Client: The target is a bacterial YheU family protein: MMDIPYTEISEEALKAIIQEYITREGTEYGIKEYSFEQKIEQIKQQLLKGDIKINFDDETQTCNLVPNR

The starting antibody Fv, numbered sequentially along its heavy (HC) and light (LC) chains, is: VH: QVQLQQSGPRLVRPSQTLSLTCAISGDSVSRSQVSWSWIRQSPSRGLEWLGRTFYLGLWINDYAVSVKSRITVNPDTSRNQFTLQLNSVTPEDTALYYCARRPINSNAPLFGYFDYWGQGTLVTVSS VL: QSALTQPASVSGSPGQSITISCTGTSSDVGRYNYFNWYQQHPDKAPKVLLYEVSKRPSGVSSRFSGSKSGNTASLTISGLQAEDQADYHCSSGAKPTQIVFGGGTKLTVL

Modelled complex:
Amino acid sequence: MMDIPYTEISEEALKAIIQEYITREGTEYGIKEYSFEQKIEQIKQQLLKGDIKINFDDETQTCNLVPNR
Amino acid sequence: QVQLQQSGPRLVRPSQTLSLTCAISGDSVSRSQVSWSWIRQSPSRGLEWLGRTFYLGLWINDYAVSVKSRITVNPDTSRNQFTLQLNSVTPEDTALYYCARRPINSNAPLFGYFDYWGQGTLVTVSS
Amino acid sequence: QSALTQPASVSGSPGQSITISCTGTSSDVGRYNYFNWYQQHPDKAPKVLLYEVSKRPSGVSSRFSGSKSGNTASLTISGLQAEDQADYHCSSGAKPTQIVFGGGTKLTVL
């Protein structure tokens, strides 16, 4: 497990990580109130506020958005 | 023991593509705890970081603003190496080119240092 | 998007202490403790001396020390020895993901 400060990656890379996470985790139940771009922006704002962080899981080889504790 | 072995042509003509390879032993190009960079050195510019590649579930590339339009850094997991391509070269690209590893520190990623370097390849861009 | 400024050369005699400065020219560089120092002998790749301003990797002599004040990092070499004659480079991270080096300082041991 490795925490990745969002400031260590480019804007393009950050967007790619967020897109992959949203696609993989698919958390919607038939109702799409937000566009894909709106979801990315919401996650960026949560990262900026320090509510969440990026964590790389070595076992699964995936980046995950997790609560910042 | 980590070793970085460079290879590639030492003379490149203007407008062509400069291509270099860095072969890795004692580590893996896909290991997420490290990033892989190209750095060049010339008398007029000193040391210049050019770009990096690293793996975090997908391949991430970051490039220096000065070369971003001309550079590609590619990993090759099957050969455990990474490459530099620099397009449309001019004599100003003449330099000593290094590949280097930088560990990603989970507490302070911006604090990492280049701990292993290739032997250097002097590339001359000339007619 | 910032440069790091180092003096082009410094000199000292054996046994003396010398200091090499590295100044960030923008608020993005020097705001954080991200300065590294590298030593480079002729025909060799650079070798890290200090990271995070003042931390020494294993195997680096305690004669090398570092400090920072404002946007200026300093490398101090105490008990100067002939083998310290080399080029010295500072570096820092700059957002968003850029790494910058100073122009380098040639140290001459008289």

Consultant: Every structure and binding outcome here is a computer prediction, not a measurement.

Client: Might the LC P96D mutant be expected to bind the target more poorly?

Consultant: No; it should bind better, and it becomes the incumbent. The proline only grazes target S10, and the aspartate has no stable partner. Neighbouring LC T97 gains packing against target E8, so removing the rigid proline may let the loop settle.

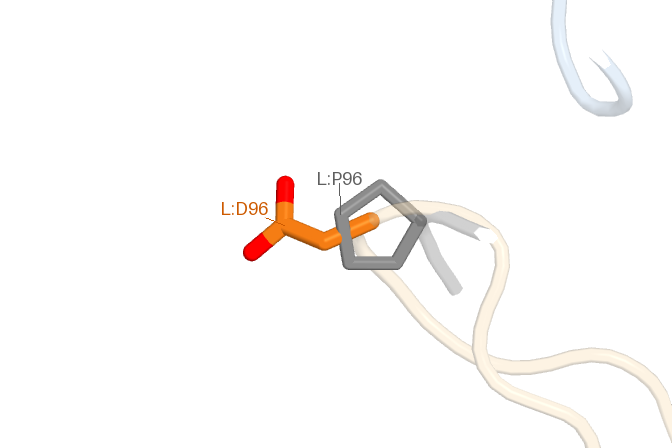
LC P96D, with the old side chain gray and the new orange; target residues, blue in close-ups, are too distant to appear here. Dashes in these pictures mark polar contacts in a single prediction; some don't hold up in repeat predictions, and the text doesn't count them.

Client: Should I expect HC R52Q, F54I and Y55F to boost binding?

Consultant: No, expect a steep decline. In the incumbent, HC R52 forms a salt bridge with target E8 and hydrogen-bonds to its backbone, HC F54 rests on target I9, and HC Y55 brushes target Q61. The mutant cannot be placed reliably. Losing the charge pair is a plausible cause, but any of the swaps could contribute.

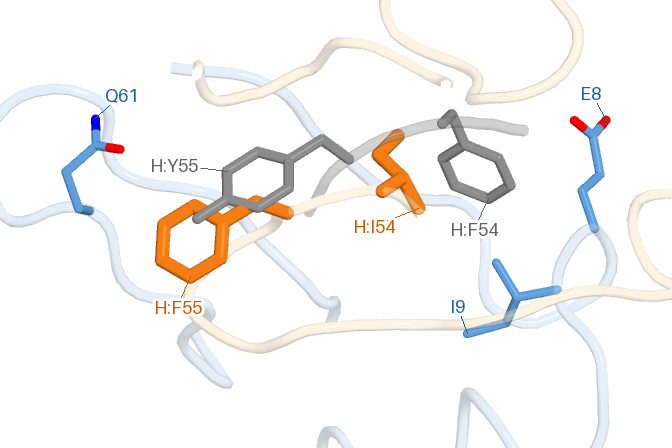
HC Y55F and F54I, with target E8, I9 and Q61.

Client: Is the version with HC Q33V, I60V and S106F a better binder than the incumbent?

Consultant: No, it's predicted to be far poorer. Beforehand, HC Q33 touches target M2 and HC I60 touches target A13, while HC S106 hydrogen-bonds to the backbone of target D3 and lies against P5. Phenylalanine might crowd that close approach, though the mutant has no trustworthy pose to confirm it.

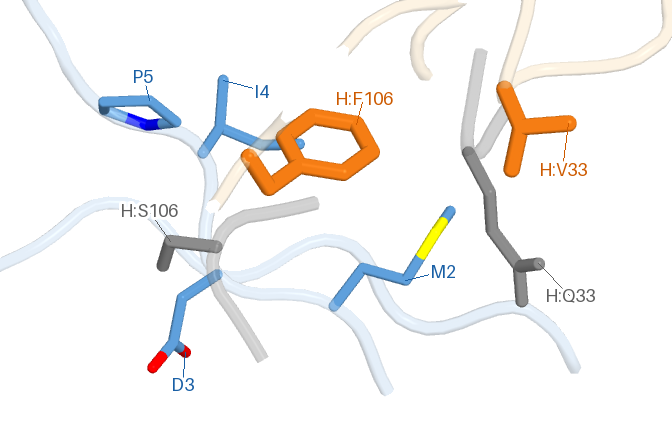
HC S106F and Q33V, with target M2, D3, I4 and P5.

Client: Is this binder improved by HC Y55T, I60F and R102N?

Consultant: It appears not; predicted binding worsens. HC F60 extends the contact at target A13 to A16 and I17, but HC T55 loses a faint touch on target Q61, and neutral HC N102 drops the salt bridge to target E8. The binder shifts, and HC R52 also releases E8. Those losses probably outweigh the added packing.

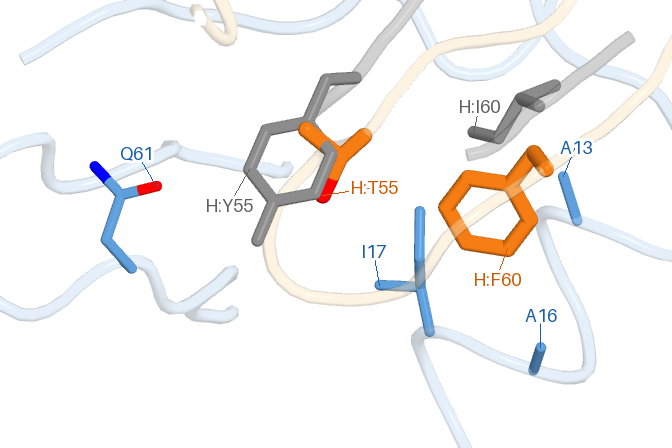
HC I60F and Y55T, with target A13, A16, I17 and Q61.

Client: Is the interaction likely to be reinforced by HC L56F?

Consultant: No, likely badly undermined. This CDR-H2 leucine sits against target I4 and F56, and with phenylalanine no convincing pose emerges. Both side chains are hydrophobic, which suggests that this patch cares about shape as well.

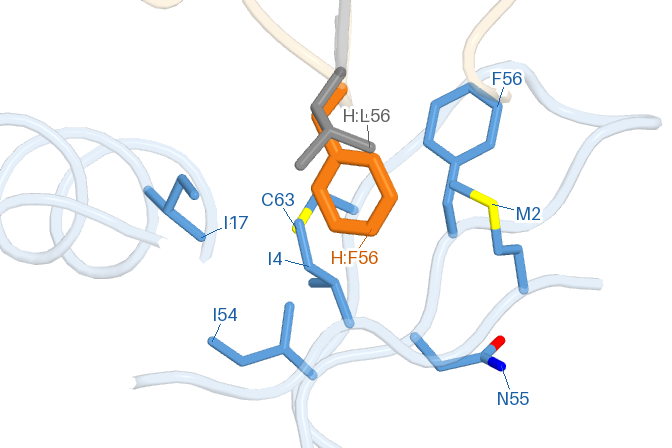
HC L56F, with target residues including I4, I54, F56 and C63.

Client: Might HC R102H be expected to weaken binding?

Consultant: Yes, poorer binding is expected. The CDR-H3 arginine pairs with target E8, whereas histidine, shorter and mostly uncharged, holds no lasting contact. The binder moves and picks up packing elsewhere, but HC R52 loses its bonds to E8 too. HC R102 may therefore help set the whole orientation.

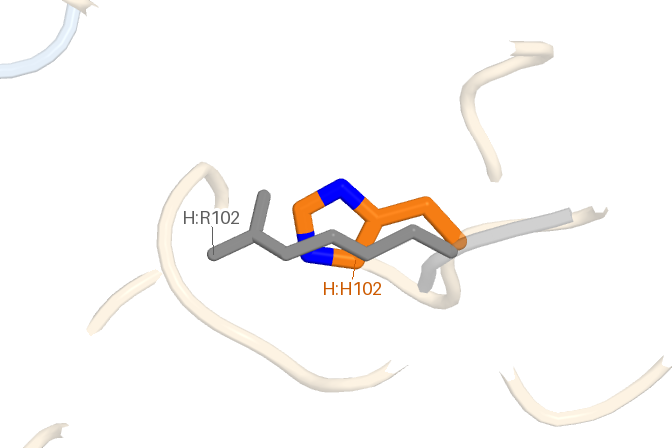
HC R102H, with the old binder laid onto the new pose and no target residue near enough to draw.

Client: Should I expect a boost from HC Q33G with LC G93L and T97A?

Consultant: Yes, a boost is likely, and all three join LC P96D in the incumbent. In CDR-L3, LC L93 reaches target T7 and E8, where glycine had no regular contact. LC A97 keeps target I9 and S10 but gives up E8. HC G33 only skims target M2 and I4, while HC S32 takes over the packing on M2. Leucine may fill a gap, but the credit belongs to the set.

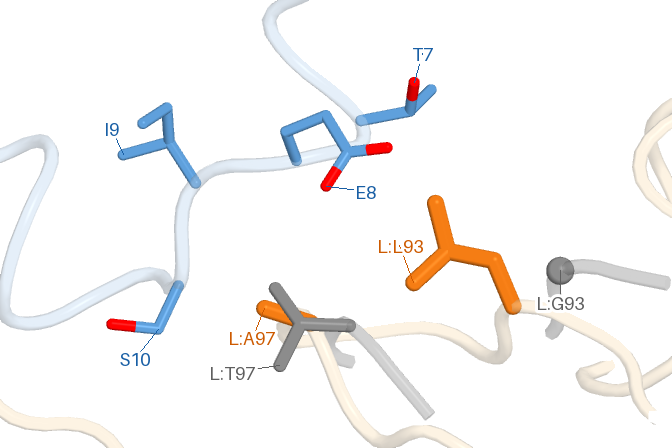
LC T97A and G93L, with target T7, E8, I9 and S10.

Client: Is the HC R102K version a better binder than the incumbent?

Consultant: No, they're predicted to be on par, so arginine stays. Lysine preserves the salt bridge to target E8, although LC L93 slips off that residue. A long, positively charged side chain seems to be what counts.

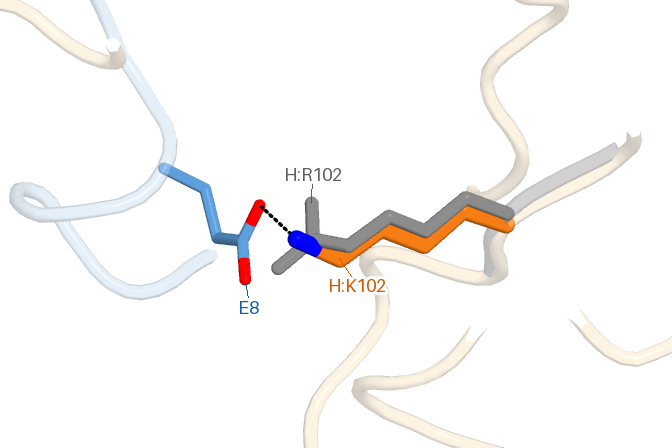
HC R102K, with target E8.

Client: Is the binder improved by HC L56F, L58D and F111W?

Consultant: It appears not; modelled binding worsens greatly. HC F56 adds target I54 to leucine's contacts with target I4, F56 and C63. However, HC D58 abandons target A16, and HC W111 keeps target P5 but loses E8. Contacts with target I9, S10 and A13 also disappear. Aspartate probably suits the nonpolar helix face poorly, though HC L56F is already harmful alone.

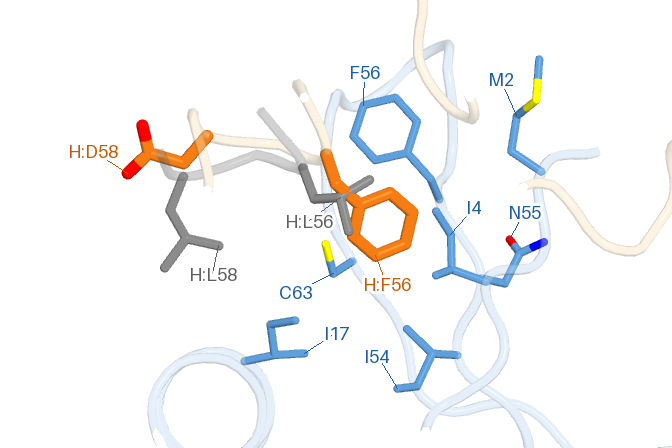
HC L56F and L58D, with target residues including I4, I17, I54, F56 and C63.

Client: Is LC Y32S likely to reinforce the interaction?

Consultant: No, it likely leaves it as is, and the incumbent stands. Serine loses this CDR-L1 tyrosine's packing against target T7, and LC Y34 stops packing there too. That packing seems to contribute little.

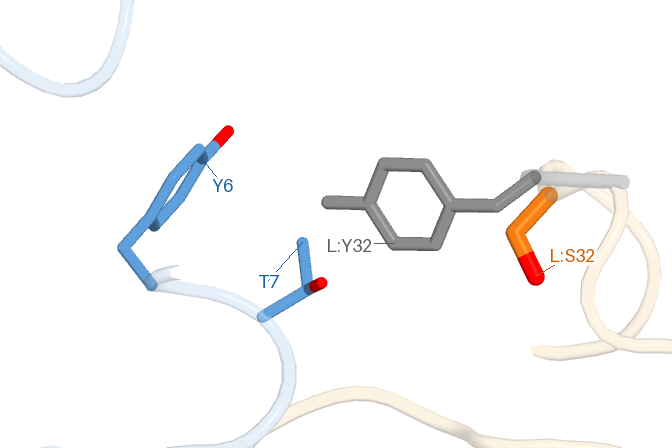
LC Y32S, with target Y6 and T7.

Client: Might the HC S32G mutant be expected to bind more poorly?

Consultant: No; it should bind better, and the swap is carried forward. The CDR-H1 serine lies against target M2 and F56, which glycine hardly reaches, but HC Y55 now settles onto target F56. Trimming the side chain may give that ring room to approach.

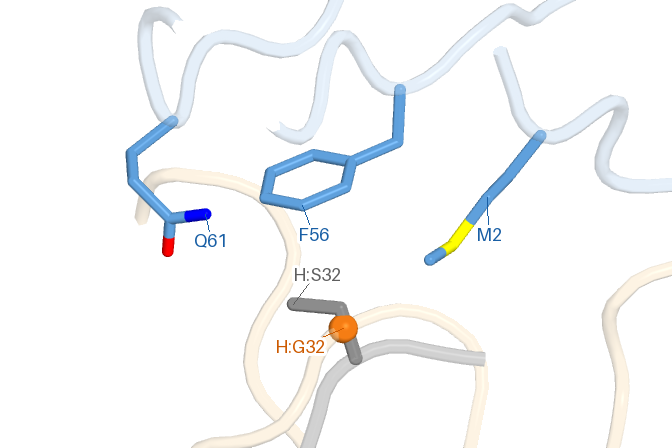
HC S32G, with target M2, F56 and Q61.

Client: Should I expect HC R102H to boost binding in this incumbent?

Consultant: No, expect a decline. Again the binder shifts, and both salt bridges to target E8 go. New hydrogen bonds to E8, from LC Y34 and the backbone of HC F111, apparently cannot replace the charge pairing.

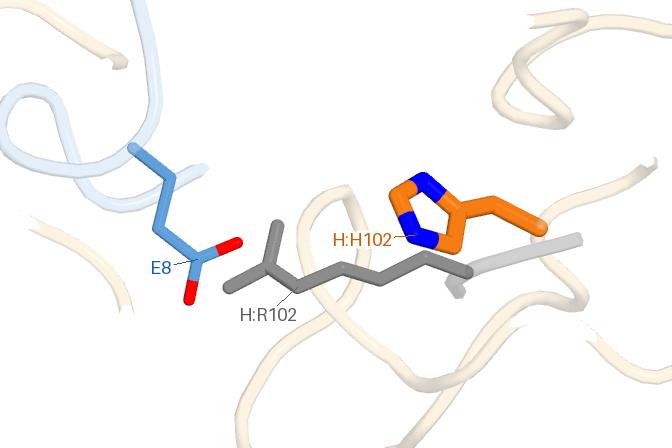
HC R102H, with target E8.

Client: Does the version with HC L56N, HC N107P and LC Y32F bind better than the incumbent?

Consultant: No, it's predicted to bind far worse. In the incumbent, HC L56 nestles among target I4, F56 and C63, HC N107 hydrogen-bonds to the side chain and backbone of target D3, and LC Y32 touches target T7. The mutant's placement is too uncertain to read. Polar asparagine may suit the hydrophobic patch badly, and proline cannot donate hydrogen bonds, but the effects aren't separable.

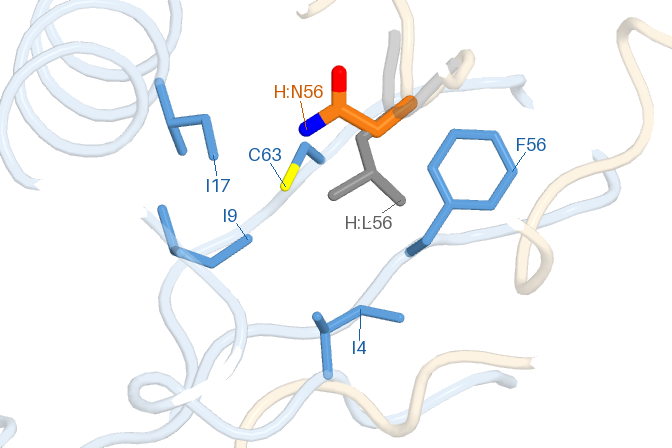
HC L56N, with the mutant laid onto the earlier design's pose beside target I4, I9, I17, F56 and C63.

Client: Is this binder improved by HC G57M?

Consultant: It appears not; computed binding worsens. Glycine just brushes target F56 and Q61, while methionine reaches target I17, E20 and C63. Meanwhile HC F54, L58 and I60 lose their packing on target I9, A16 and I17, respectively. The added bulk seems to unseat its CDR-H2 neighbours.

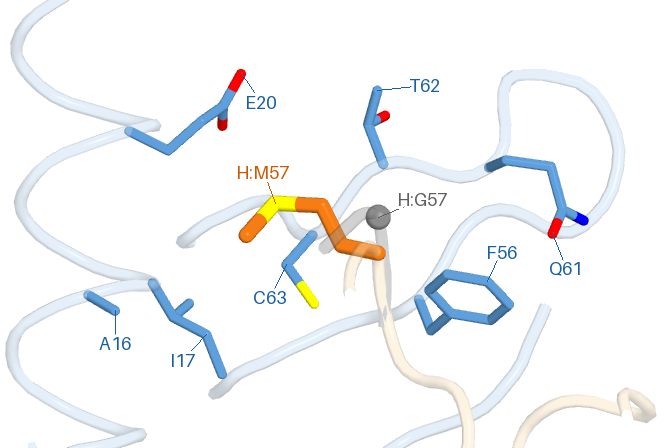
HC G57M, with target residues including A16, I17, E20 and C63.

Client: Is the interaction likely to be reinforced by HC N105V?

Consultant: No, likely unchanged, so asparagine stays. Valine retains the packing on target M2 but loses a hydrogen bond to the backbone of target D3. HC N107 gains one to the backbone of target M1, which may compensate.

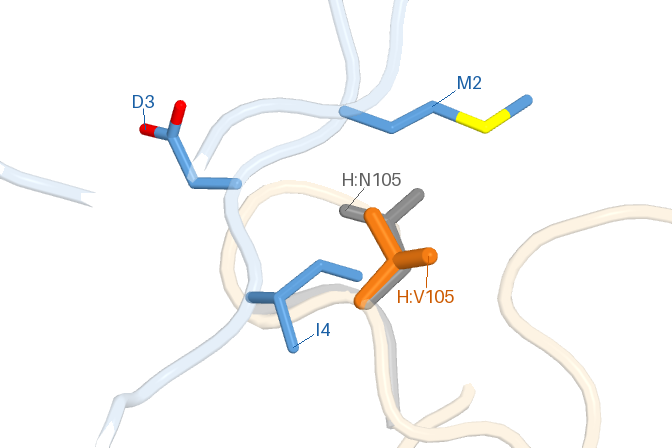
HC N105V, with target M2, D3 and I4.

Client: Which design comes out best overall?

Consultant: The one with HC S32G and Q33G plus LC G93L, P96D and T97A. It is predicted to bind far better than the start, with a confidently modelled interface: VH: QVQLQQSGPRLVRPSQTLSLTCAISGDSVSRGGVSWSWIRQSPSRGLEWLGRTFYLGLWINDYAVSVKSRITVNPDTSRNQFTLQLNSVTPEDTALYYCARRPINSNAPLFGYFDYWGQGTLVTVSS VL: QSALTQPASVSGSPGQSITISCTGTSSDVGRYNYFNWYQQHPDKAPKVLLYEVSKRPSGVSSRFSGSKSGNTASLTISGLQAEDQADYHCSSLAKDAQIVFGGGTKLTVL

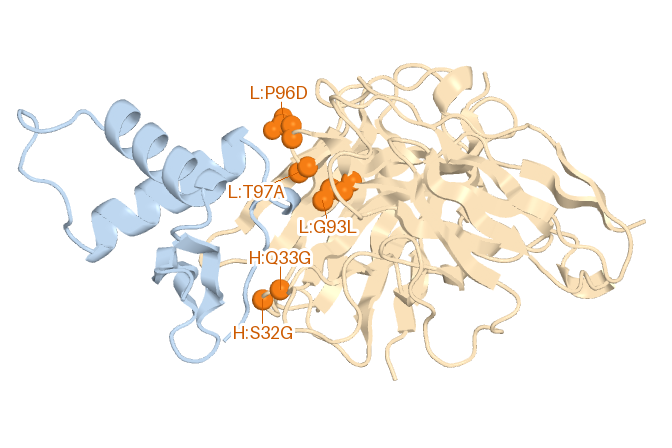
The whole final complex, with the target pale blue, the binder pale orange and side chains that differ from the start as orange spheres.

Client: What does this target want from a binder?

Consultant: The predictions favor long, positive side chains around target E8: arginine or lysine at HC 102, and probably arginine at HC 52, which is swapped only alongside others. They also favor a hydrophobic CDR-H2, with HC L56 against target I4, F56 and C63, HC F54 on target I9, and HC L58 and I60 along the target helix at A13, A16 and I17. HC S106 and N107 supply hydrogen bonds to target D3, though their value is inferred from combined swaps.

Glycine is favored at HC 32 and 57, and aspartate over proline at LC 96. HC G33, LC L93 and LC A97 are favored as a group, while LC 32 and HC 105 tolerate some change.

The predictions argue against removing the charge at HC 102, placing phenylalanine at HC 56 or adding bulk at HC 57, and less directly against polar residues at HC 56 and 58. Extra contacts are not expected to help when they displace the ones that hold the binder in position.